Mutating an antibody Fv against 4-oxalocrotonate tautomerase

A glutamate stands out at this site on 4-oxalocrotonate tautomerase, hydrogen-bonded to a serine in the starting antibody's first light-chain loop. Beside it runs a helical surface where small alanines lie among longer side chains.

Target sequence: MPHVIVKMIEGRSEEQKQALTAEVTKAVMTALGSAESSVSVAIQDFPRDAWTDKVYVPDIQGQPELVYKKPGYDPFK

Starting Fv: VH: EVQLEESGPELVKPGASVKISCKASGYTFTDYQMNWLRQKPGQGLEWIGWVKTDYTKYNEKFKDKATLTADTSSSIVYMHLSSLTSDDNAVYFCTRSDVFIALAYWGEGTLLTVSS VL: DILMTQTPLSLPVSLGDQASISCRSSQSGSSWLWSHFFEWYLQKPGQSPTLLIYKVSSRASGVPDRFSGSGSGTDFTLKISRVEAEDLGVYYCFQSLFNPPTFGAGTKLEVK

All structures here are computed, and each verdict on binding comes from scoring those models, not from measurement. Antibody residues are marked VH or VL, unmarked residues are the target's, and numbering is sequential along each chain. Each candidate is made from and compared with the baseline, the best design so far.

1. What do VL S30L, L33T and L97N do to the starting design? Predicted affinity decreases sharply. In the baseline, VL S30 in CDR-L1 hydrogen-bonds to E36, VL L33 lies against T25, M29 and E36, and VL L97 in CDR-L3 grazes K26. The candidate cannot be placed reliably on the target. Losing the serine hydroxyl and shortening a nonpolar side chain may both contribute.

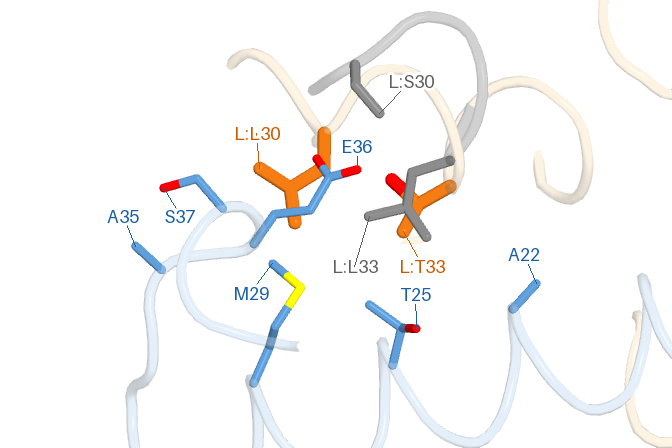
VL L33T and S30L are laid onto the baseline pose near T25, M29 and E36, with old side chains gray, new ones orange and target residues blue. Throughout, dashed lines are the polar contacts of just the one model drawn; some don't hold up in repeat predictions, and the text doesn't count them.

2. How does the Fv fare with VH V99H, VH F100W and VL S30N? It is expected to be a weaker binder. In the baseline's CDR-H3, VH V99 just reaches A19 and VH F100 rests on E15. Larger rings might crowd this spot, and asparagine might not reproduce the bonding of VL S30 to E36, but there is no dependable pose to check.

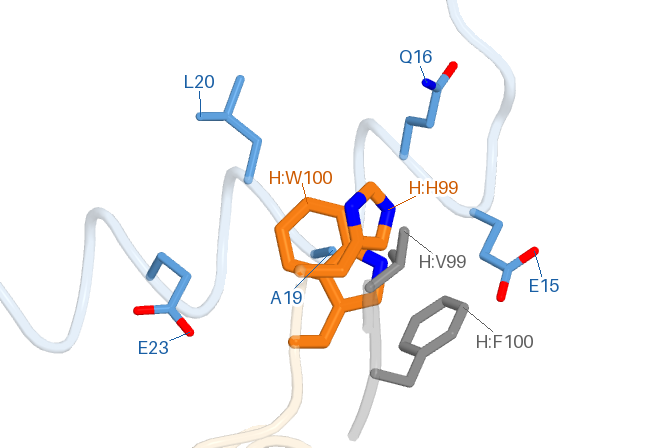
VH F100W and V99H are shown with E15, Q16 and A19.

3. What follows from VL H36W and N99D? Predicted affinity increases greatly, and both mutations enter the baseline. Where VL H36 contacts only A22, tryptophan spreads across Q18, A19 and A22. Elsewhere, VL W32 gains a hydrogen bond to Q18 and VL K55 a salt bridge with E15. VL position 99 skims T30 before and after. A broad ring covering small alanines is the likelier explanation, though neither mutation is tested alone.

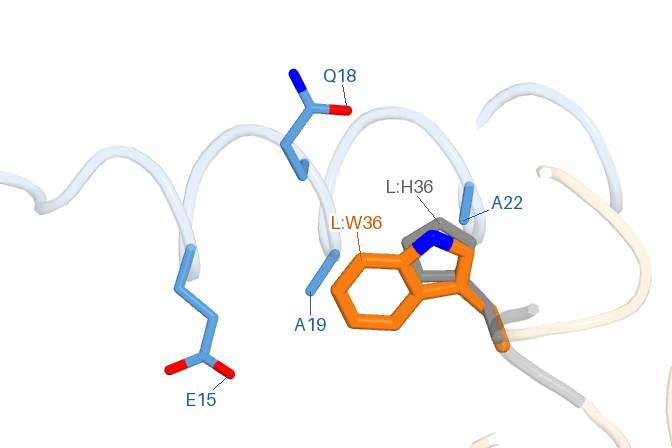
VL H36W is shown with E15, Q18, A19 and A22.

4. How do VH F100H, VL W36V and VL D99L compare with this baseline? The candidate is expected to be a much weaker binder. Its pose is uncertain, but valine is probably too small to cover Q18, A19 and A22 as VL W36 does. Histidine also offers less nonpolar surface where VH F100 meets E15 and A19. VL D99 has only a marginal contact with T30 to lose.

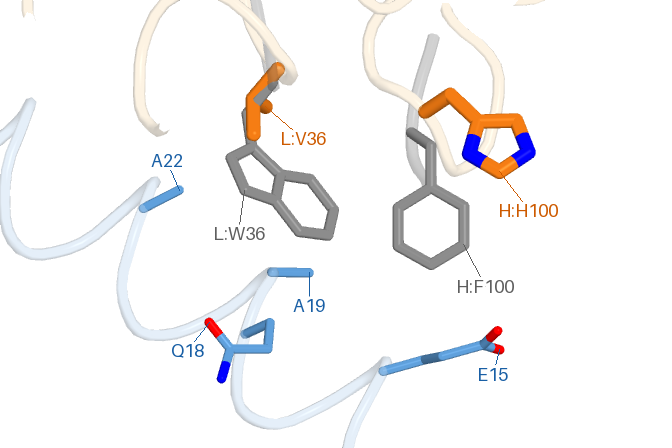
VL W36V and VH F100H appear beside E15, Q18, A19 and A22.

5. What happens with VL G29N and D99T? Predicted affinity decreases. VL N29 settles against E36, which the glycine hardly reaches, while VL T99 loses the aspartate's faint contact with T30. An added contact is therefore no guarantee of progress. The loop may prefer a small residue at VL 29, or the charge at VL 99 may matter, but the contacts do not decide this.

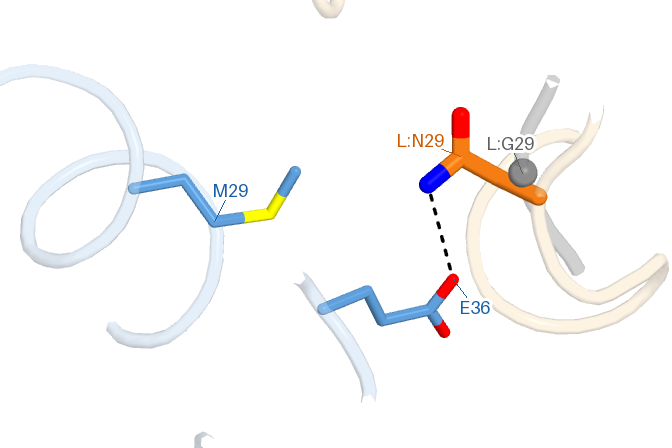
VL G29N is drawn with M29 and E36.

6. Where do VH F100S, VL F37Y and VL D99L lead? They bring a large decrease in predicted affinity. In the baseline, VL F37 sits against A22, E23 and K26, where an added hydroxyl may be hard to accommodate. Serine removes the VH ring covering E15 and A19, and leucine removes a charge near T30. With no trustworthy pose, these remain possible causes only.

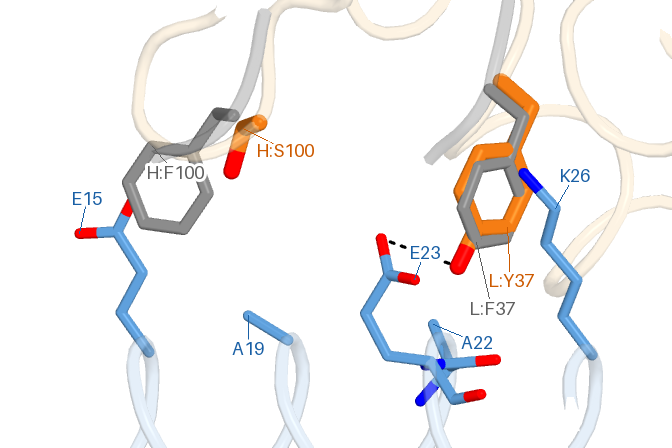
VL F37Y and VH F100S are shown with E15, A19, A22, E23 and K26.

7. What is the effect of VH F100K with VL S30H and L33M? A much weaker binder is expected. The mutations alter the ring on E15 and A19, the serine bonded to E36, and the leucine among A22, T25, M29 and E36. No clear pose emerges. Methionine is still nonpolar, but disturbing both ends of the site together may be too much.

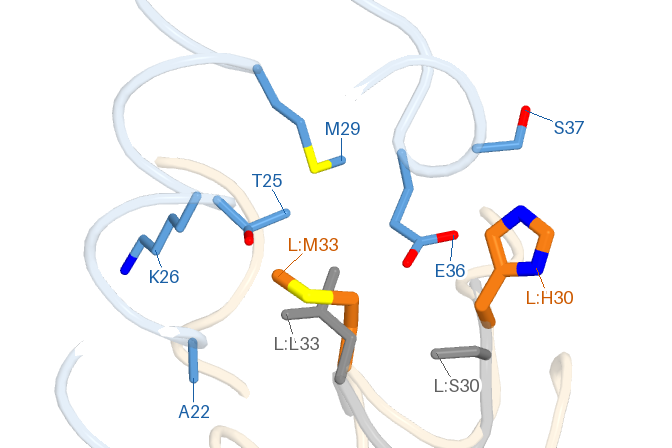
VL L33M and S30H appear with A22, T25, M29 and E36.

8. What if VH F100K is paired with VH K57T instead? Predicted affinity decreases. VH K100 forms a salt bridge with E15, replacing the phenylalanine's packing against E15 and A19. In CDR-H2, VH T57 loses the lysine's glancing contact with T30. A charge pair, which must compete with water, may be a poor trade for a ring here, although the second mutation could share the cost.

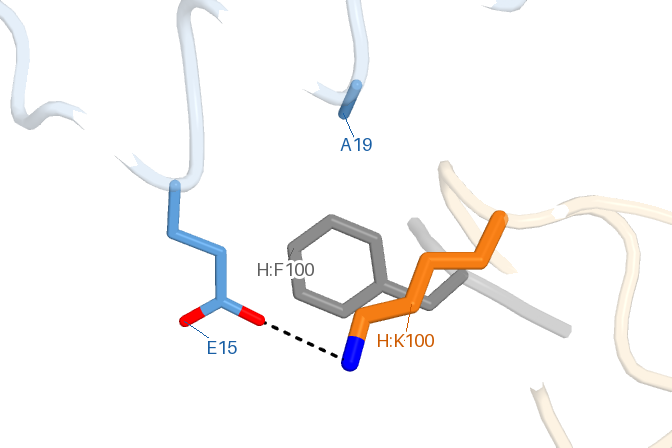
VH F100K is drawn with E15 and A19.

9. How does the design respond to VL L33I, F37Y and L97S? It is expected to be a far weaker binder. The baseline residues together cover A22, E23, T25, K26, M29 and E36, with VL L97 lying along K26. The new contacts cannot be assigned with confidence. Isoleucine branches nearer the backbone, tyrosine adds a polar tip and serine is short, so any of them could spoil a close fit.

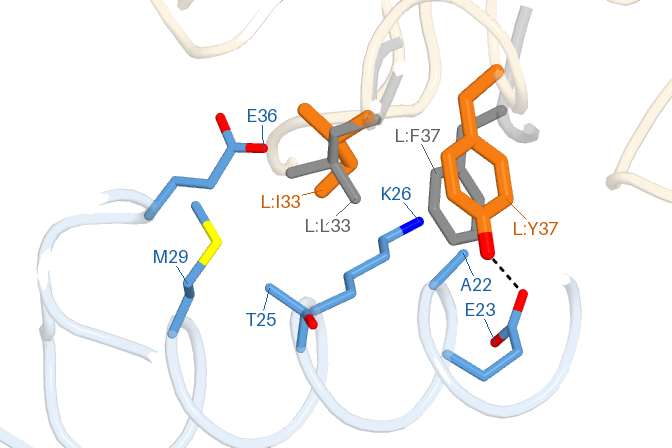
VL L33I and F37Y are shown with A22, E23, T25, K26, M29 and E36.

10. What comes of VL G29K, W32T and L33R? Predicted affinity decreases steeply. In the baseline, VL W32 hydrogen-bonds to Q18 and covers T21 and A22, a span threonine is unlikely to match. Positive charges near E36 might look attractive, but arginine replaces a leucine that also meets nonpolar A22 and M29. The model finds no convincing placement, possibly because so much packing is removed.

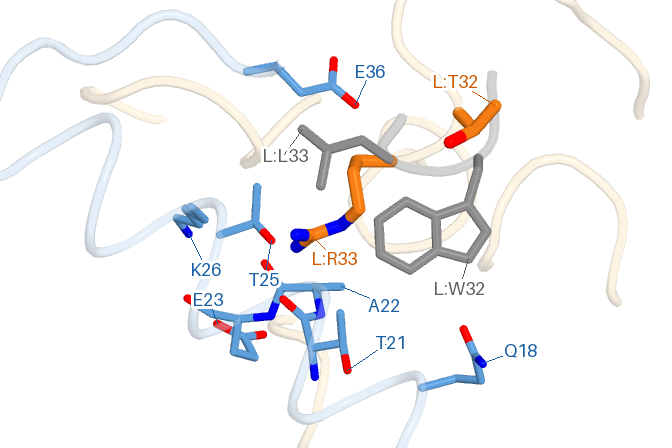
VL L33R and W32T are laid onto the baseline pose near Q18, T21, A22, T25 and E36.

11. How about VH F100Y with VL V56I and S96F? This candidate is expected to be a stronger binder and becomes the baseline. VH Y100 keeps a ring on E15 and A19. VL F96 retains the backbone hydrogen bond to K26, which evidently does not need the serine side chain. VL 56 makes no lasting target contact in either form. The existing contacts survive, but they do not explain the gain.

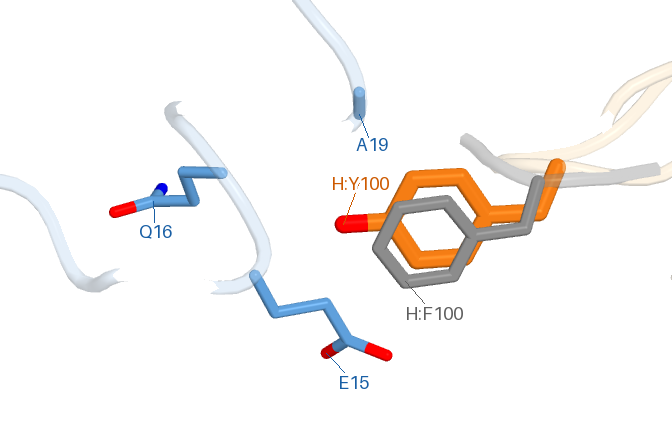
VH F100Y appears with E15, Q16 and A19.

12. What do VL S30D, L33E and W36R bring? A large decrease in predicted affinity follows. The baseline's serine and leucine both contact E36, so acidic replacements probably repel it. Arginine, in turn, lacks the broad ring that VL W36 lays over Q18, A19 and A22. These inferences rest on the old contacts, since the candidate has no reliable pose.

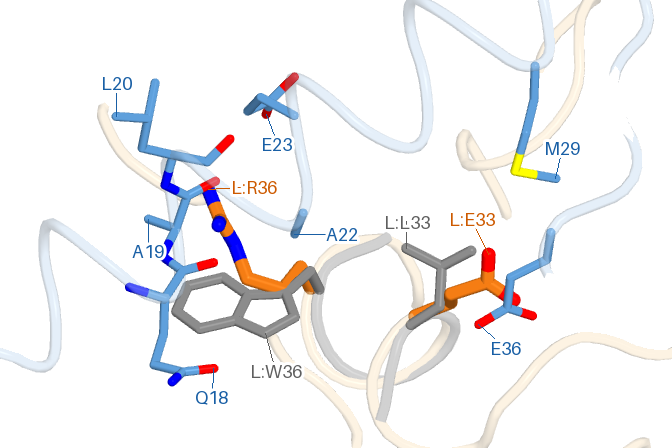
VL L33E and W36R are laid onto the baseline pose near Q18, A19, A22, M29 and E36.

13. What changes with VH D98E, VL G29A and VL P101D? Predicted affinity increases, and all three are carried forward. VL A29 only brushes E36, as glycine does, and the other two positions have no consistent target contact before or after. VH K57 now lies close to K26, a pairing of like charges that would normally be unfavorable. The contacts leave the improvement unexplained, though an effect on loop shape is possible.

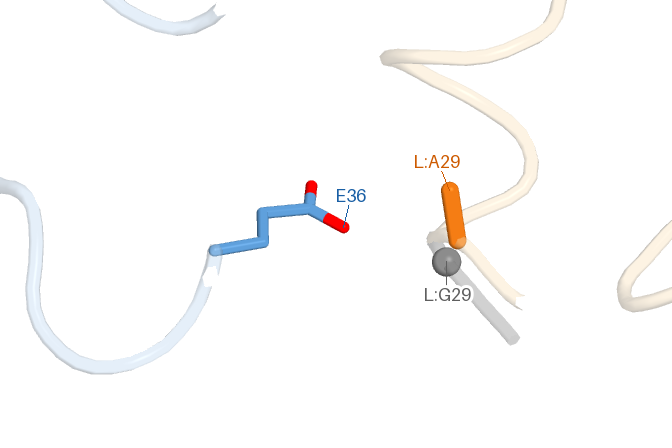
VL G29A is shown with E36.

14. How do VL F37Y and L97Y fare together? The Fv is expected to be a much weaker binder. Both baseline residues lean on K26, and VL F37 also meets A22 and E23. Tyrosines may crowd the lysine's hydrocarbon stem or bury hydroxyls without partners, but the pose is too uncertain to tell. Every candidate carrying VL F37Y does poorly, always in company with other mutations.

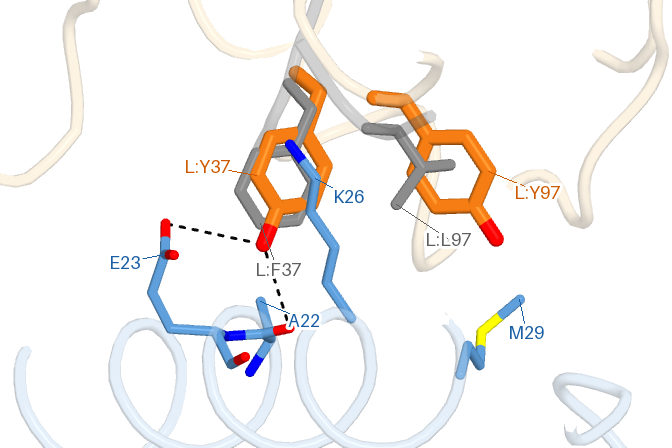
VL F37Y and L97Y are drawn with A22, E23, K26 and M29.

15. What results from VL A29H, L97Y and F98W? Predicted affinity decreases greatly. In the baseline, VL A29 is at the edge of E36, VL L97 rests on K26 and VL F98 on M29. Each replacement is larger, so crowding is a reasonable guess, although no firm pose is available to confirm it.

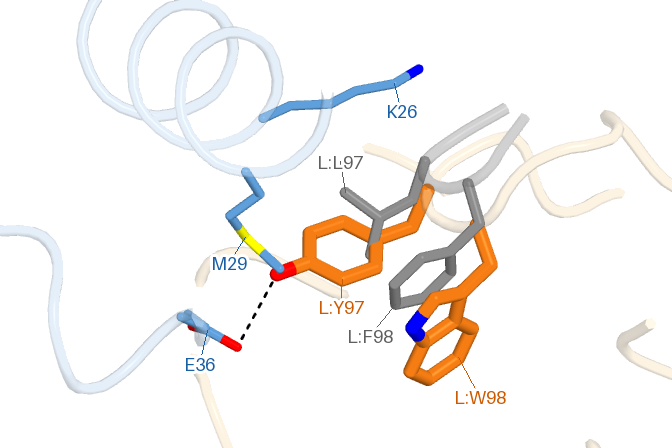
VL L97Y and F98W appear with K26, M29 and E36.

The best design is candidate 13, which is expected to be a much stronger binder than the starting Fv and has a confidently modelled interface. It carries VH D98E and F100Y, together with VL G29A, H36W, V56I, S96F, N99D and P101D.

Final Fv: VH: EVQLEESGPELVKPGASVKISCKASGYTFTDYQMNWLRQKPGQGLEWIGWVKTDYTKYNEKFKDKATLTADTSSSIVYMHLSSLTSDDNAVYFCTRSEVYIALAYWGEGTLLTVSS VL: DILMTQTPLSLPVSLGDQASISCRSSQSASSWLWSWFFEWYLQKPGQSPTLLIYKISSRASGVPDRFSGSGSGTDFTLKISRVEAEDLGVYYCFQFLFDPDTFGAGTKLEVK

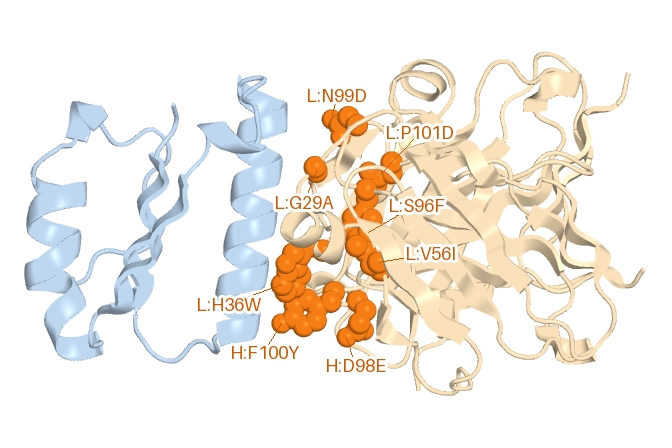
The whole final complex is shown with the target pale blue, the binder pale orange and side chains that differ from the start as orange spheres.

The predictions favor a binder that covers this helical face with aromatic and nonpolar side chains, mostly from CDR-L1. Tryptophans at VL 32 and 36 cover the stretch from Q18 to A22, leucine at VL 33 reaches T25 and M29, and phenylalanine at VL 37 meets A22, E23 and K26. CDR-L3 adds VL L97 on K26 and VL F98 on M29, while tyrosine or phenylalanine at VH 100 covers E15 and A19. Polar links complete the interface: VL S30 to E36, VL W32 to Q18, VL K55 to E15 and the VL 96 backbone to K26.

The predictions disfavor trading this packing for charged or short side chains, placing acids beside E36, replacing VL S30, and putting tyrosine at VL 37 or 97. Even close substitutes for VL L33 appear only in candidates with much lower predicted affinity. Since every candidate combines mutations, these preferences are patterns across designs, and no single mutation's effect is established.